Side-chain replacements in a minibinder against a Rhodobacterales NUDIX domain protein

The starting design was a 91-residue minibinder that lay against a NUDIX domain protein from Rhodobacterales, making contact through three helices and nearby loops. Every structure and binding effect described here was computed from modelled interfaces, and none was measured.

Target sequence: MNNSEDKAHRQQQAAALCLKHRKGKLSVLMITSRKTKRWILPKGWLEEDKTEAEVALMEAWEEAGVIADPTSPALIGSYHYVKRLRGAQEVPLEVNVYRIAPCTLAKRYPEKKQRQRKWVSLKKAAKMVDEQSLKRLLLAQIESDEGNAGN

Starting binder sequence: MKRRKLKLDKRFPNLIKFLKDILANYDLDDMVEDIYIIVPEDADPENAKIIVEFKLKNGETVTQKGFSFAYLGVFMSKEEREELLRALNEL

The binder's F18 and I22, on helix 1, and F75, on helix 2, gathered around the target's W61. Helix 2 also laid A70, Y71, V74 and F75 across a largely nonpolar patch formed by the target's L57, M58 and P70. On one flank, the binder's A24, N25 and D27 held the target loop carrying K107 and R108. On the other, the backbone of V74 and M76 and the helix 3 residues K78 and R81 met the target's D49 and K50. Each candidate was compared with the parent sequence, meaning the best design up to that point.

The first candidate carried A24V, in helix 1, where the alanine's backbone was hydrogen bonded to the target's R108. With this replacement, the complex was predicted to be much less stable. The valine kept the bond and added packing against R108, so the contacts did not explain the loss. A β-branched residue may have sat poorly in this helix.

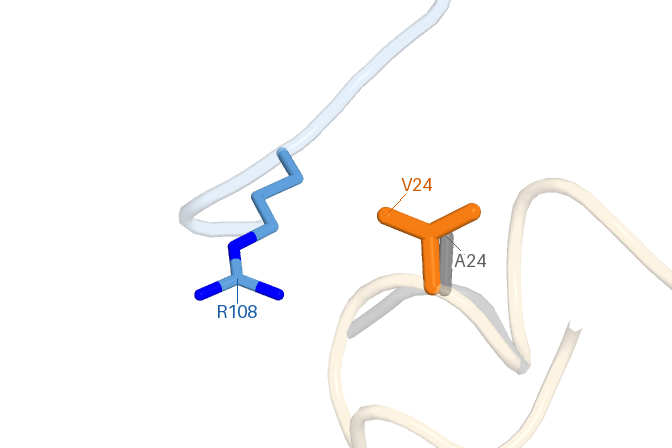
A24V beside the target's R108, with the old side chain in gray, the new one in orange and the target in blue. Throughout, dashed lines are the polar contacts of just the one model drawn; the text goes by what most predictions agree on, which may be fewer bonds.

R81Y changed a helix 3 arginine that donated a hydrogen bond to the backbone of the target's D49 while lying near the like charge of K50. The predicted verdict for binding was impairment. The tyrosine found no lasting contact, which suggested that the hydrogen bond was worth more than relief from the repulsion.

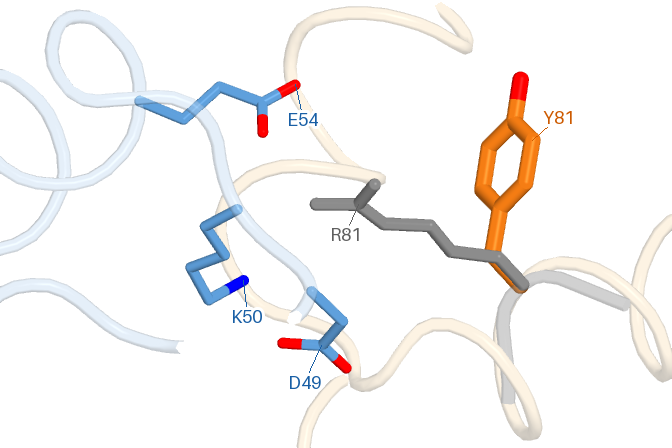
R81Y with the target's D49, K50 and E54.

K17E reversed the charge of a helix 1 residue that only grazed the target's P110. Its computed effect on binding was unfavorable. The glutamate made no persistent contact, but so little had been lost that the contacts left the result unexplained.

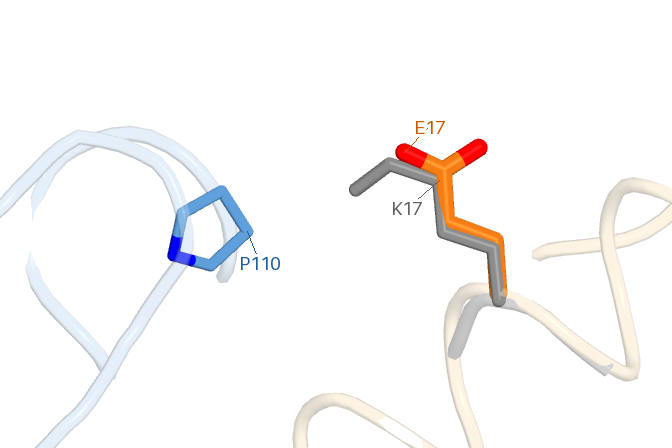
K17E near the target's P110.

L84F enlarged a helix 3 leucine that had no regular contact with the target. The modelled complex became more stable, and this candidate became the parent sequence. The phenylalanine did not engage the target either, so any benefit was probably indirect, perhaps through better packing within the binder.

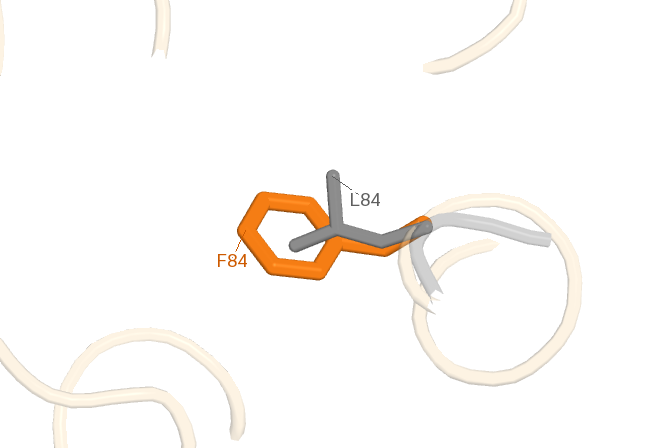
L84F, with no target residue close enough to be drawn.

The next candidate combined I22L, A70P, G73A and A87R. In helix 1, I22 rested on the target's W61. In helix 2, A70 lay against the target's P70 and G73 brushed K50, while A87 in helix 3 stood clear. The prediction was an improvement, and all four were carried forward. The new residues kept much the same contacts, and the binder's R81 gained a salt bridge to the target's E54. Adding proline and removing glycine may have stiffened helix 2, but no single replacement could be credited.

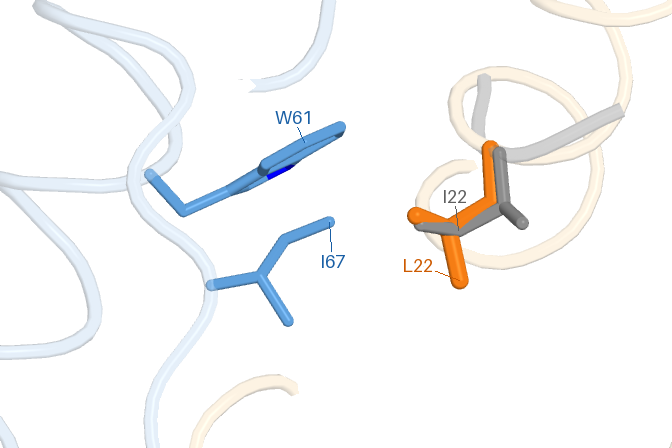
I22L with the target's W61 and I67.

F18W put a larger ring in place of the helix 1 phenylalanine that leaned on the target's W61. The computed call was unfavorable. The tryptophan still met W61, but a backbone hydrogen bond that the parent sequence made from K78 to the target's D49 disappeared. The extra bulk may have shifted the binder's seating.

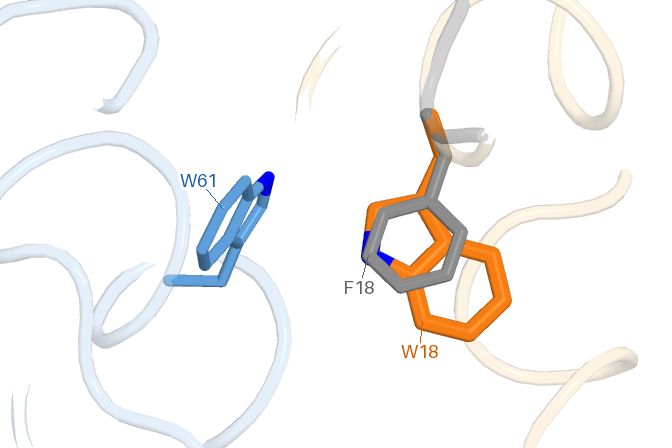
F18W against the target's W61.

V74Q and K78E were tried together. The binder's V74 nestled against the target's E54, L57 and M58 and bonded to K50 through its backbone, while K78 lay along D49 and made a backbone bond to it. The complex was expected to be far less stable, and the binder could not be placed with confidence. A polar amide on a nonpolar patch and a carboxylate beside D49 were both plausible causes.

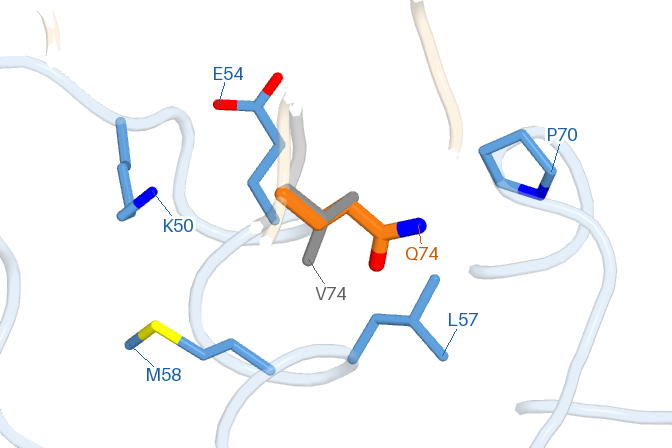
V74Q laid onto the earlier design's pose, with the target's K50, E54, L57, M58 and P70.

Another candidate paired D27L, at the loop aspartate that formed a salt bridge with the target's R108, with V74L, at that same helix 2 valine. The predicted verdict was severe impairment. L27 only skimmed R108, and L74 retained E54 and L57 but lost M58 and the backbone bond to K50. The binder's A24 bond to R108 and R81 salt bridge to E54 also went. Position 74 may have been sensitive to shape as well as polarity, though D27L could have contributed.

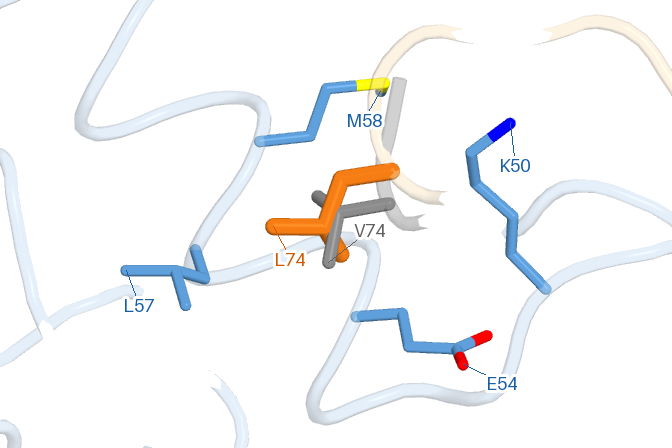
V74L with the target's K50, E54, L57 and M58.

D27W, S68W, P70V and S77Y came as a group. The binder's D27 paired with the target's R108, and its P70 sat against the target's own P70. The loop serines S68 and S77 lightly touched the target's P70 and D49, respectively. The computed effect was strongly unfavorable. W27 lay against R108 without the charge pairing, W68 and V70 met the target's P70, and Y77 found no partner. The binder's V74 lost L57 and R81 lost E54, suggesting that bulk at the rim had disturbed the center.

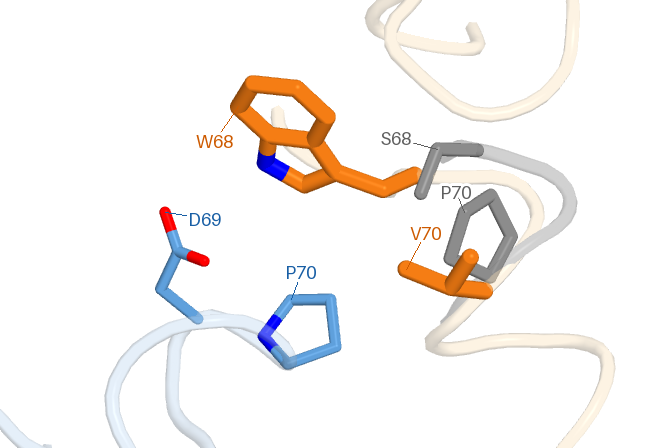
S68W and P70V with the target's D69 and P70.

D21E lengthened a helix 1 aspartate that had only glancing contact with the target's W61, R108 and P110. The complex was predicted to be less stable. Yet the glutamate reached W61, Y109 and P110 and hydrogen bonded to the backbone of Y109, while the binder's K78 lost its backbone bond to D49. Partly burying a carboxylate may have cost more than the new contacts returned.

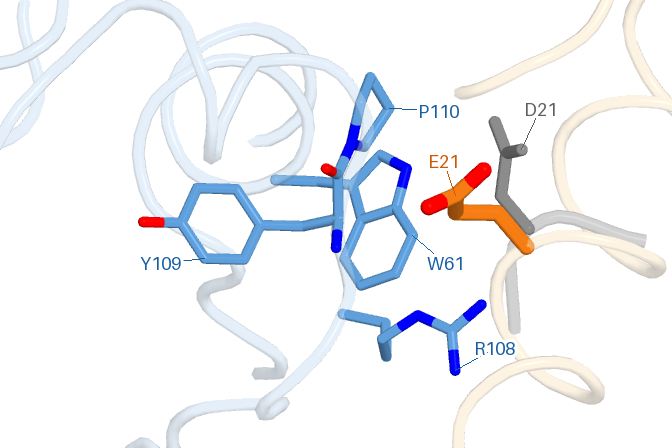
D21E with the target's W61, R108, Y109 and P110.

V74E and K78R returned to the valine seated on the target's E54, L57 and M58 and the lysine alongside D49. The modelled verdict was a large impairment, and no reliable binding arrangement emerged. Since K78R preserved the charge, suspicion fell mainly on the glutamate, which would have brought an acid onto nonpolar surface beside E54. The two were not tested separately.

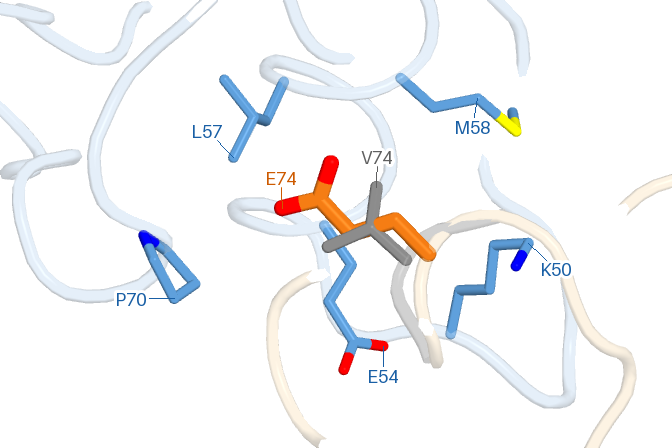
V74E laid onto the earlier design's pose, with the target's K50, E54, L57, M58 and P70.

L23A, in helix 1, and F69Y, in helix 2, changed residues that had no sustained contact with the target. The computed call was favorable, and the pair joined the parent sequence. Neither new residue engaged the target, but the surrounding contacts rearranged. The binder's D21 settled against P110, A24 traded its backbone bond to R108 for packing, and D29 took over the R108 salt bridge from D27. K78 lost its backbone bond to D49. One or both replacements probably adjusted how the binder presented helix 1 and its adjoining loop.

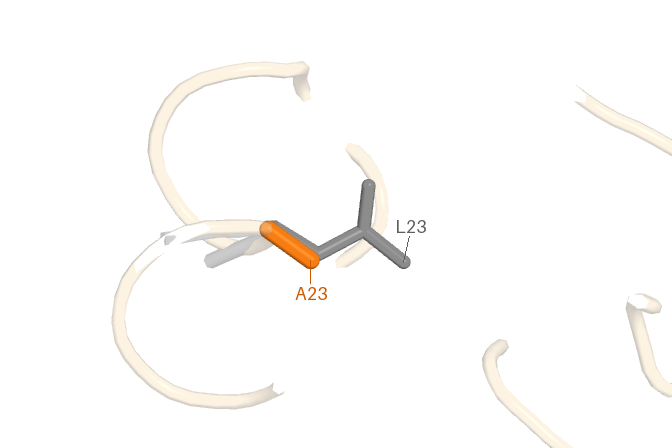
L23A, with no target residue near enough to be drawn.

N25S, P70F, Y71D and V74Q were then combined. The binder's N25 fitted against the target's A106 and R108 and hydrogen bonded to the backbone of K107 and R108. Its P70 and Y71 covered the target's P70, and V74 sat on E54 and M58. The complex was expected to be much less stable, and its geometry was left uncertain. Two polar groups on the nonpolar face of helix 2 offered a likely reason, although the other replacements could also have mattered.

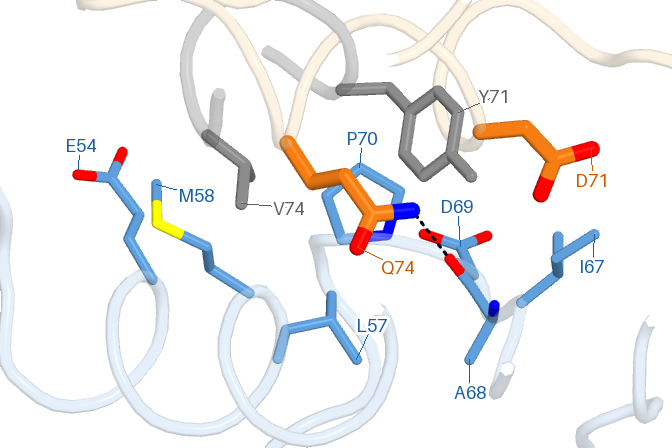
V74Q and Y71D with the target's E54, L57, M58, I67, A68, D69 and P70.

F75D and K78E replaced the helix 2 phenylalanine spanning the target's M58 and W61 and the lysine resting on D49. The predicted verdict was again severe impairment, with no dependable placement of the binder. An aspartate could hardly have supplied the ring's hydrophobic contact, and the glutamate may have been repelled by D49.

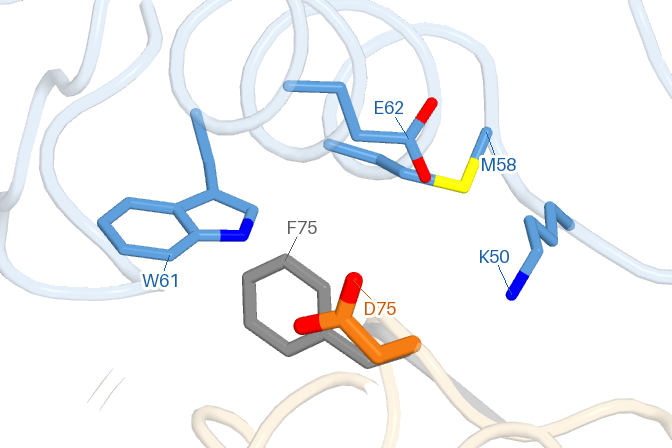
F75D laid onto the earlier design's pose, with the target's K50, M58, W61 and E62.

F18Q, P70A, Y71L and R81Y formed another candidate. The binder's F18 contacted the target's W61, its P70 and Y71 contacted the target's P70, and R81 bridged the D49 backbone and E54. The computed effect was strongly unfavorable, and the model gave no trustworthy arrangement. R81Y had already fared worse alone, and removing two aromatic contacts probably compounded the damage.

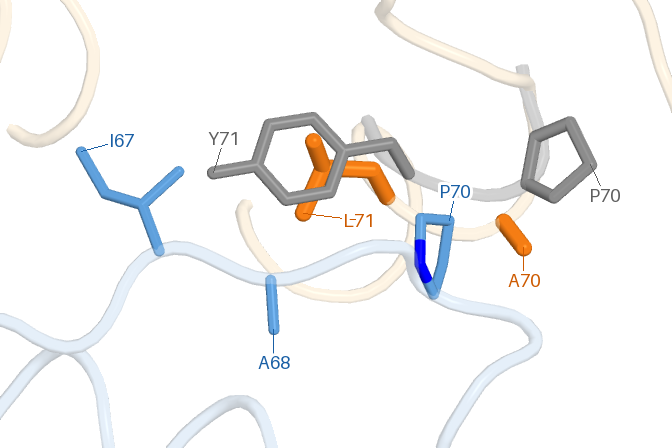
Y71L and P70A with the target's I67, A68 and P70.

N25D put a charge on the helix 1 residue that fitted against the target's A106 and R108 and bonded to the backbone of K107 and R108. The complex was predicted to be less stable. The aspartate kept the hydrogen bonds and the A106 contact, but both it and A24 stopped packing against R108. The binder's earlier A24 backbone bond and D27 salt bridge to R108 returned. The neutral amide apparently suited this spot better, even beside a basic loop.

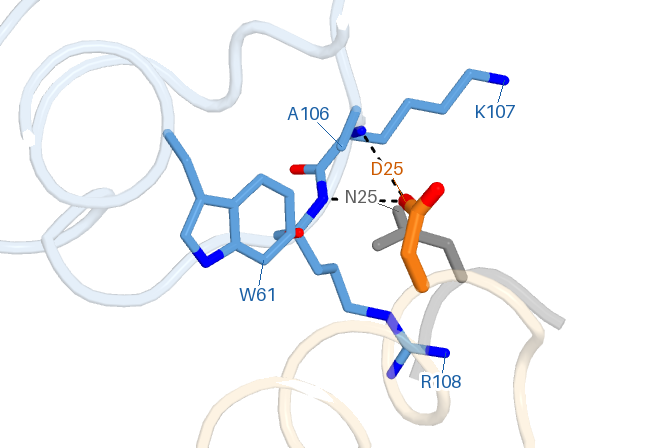
N25D with the target's W61, A106, K107 and R108.

L22D replaced the helix 1 leucine lying against the target's W61. The modelled verdict for binding was impairment. The aspartate scarcely reached the ring, and was presumably too short and polar for a place that both isoleucine and leucine had filled.

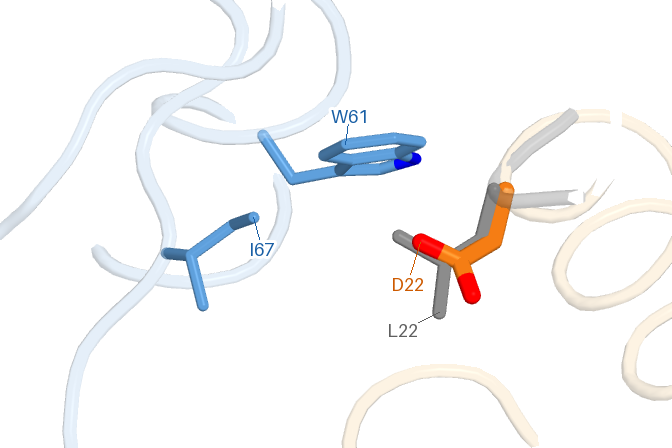
L22D with the target's W61 and I67.

The best design overall was the one obtained with L23A and F69Y, which also carried I22L, A70P, G73A, L84F and A87R. It was predicted to bind far better than the starting design, and its interface was modelled with confidence.

Final binder sequence: MKRRKLKLDKRFPNLIKFLKDLAANYDLDDMVEDIYIIVPEDADPENAKIIVEFKLKNGETVTQKGFSYPYLAVFMSKEEREEFLRRLNEL

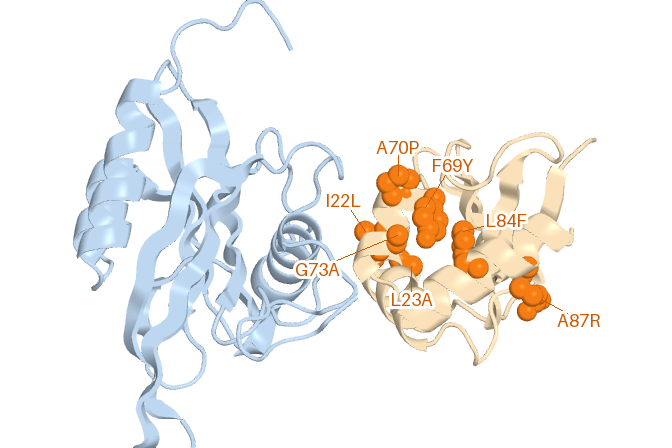
The final complex, with the target in pale blue, the binder in pale orange and the side chains that differ from the start as orange spheres.

The predictions favored a hydrophobic center, with the binder's F18, L22 and F75 around the target's W61, its P70 and Y71 over the target's P70, and a compact valine at 74 against E54 and M58. On one flank they favored a small A24, a neutral N25 bonding to the target's backbone and a loop aspartate paired with R108. On the other they favored K78 beside D49, R81 reaching the D49 backbone and E54, and backbone bonds from V74 and M76 to K50. They argued against polar or acidic residues in the center, extra bulk at 18 or 24, and glutamate at 17 or 21, though the evidence at 70, 71, 74, 75 and 78 came only from combined replacements. Additional contacts were no guarantee of a predicted gain, and the candidates that advanced preserved the center while mostly changing residues with little or no contact with the target.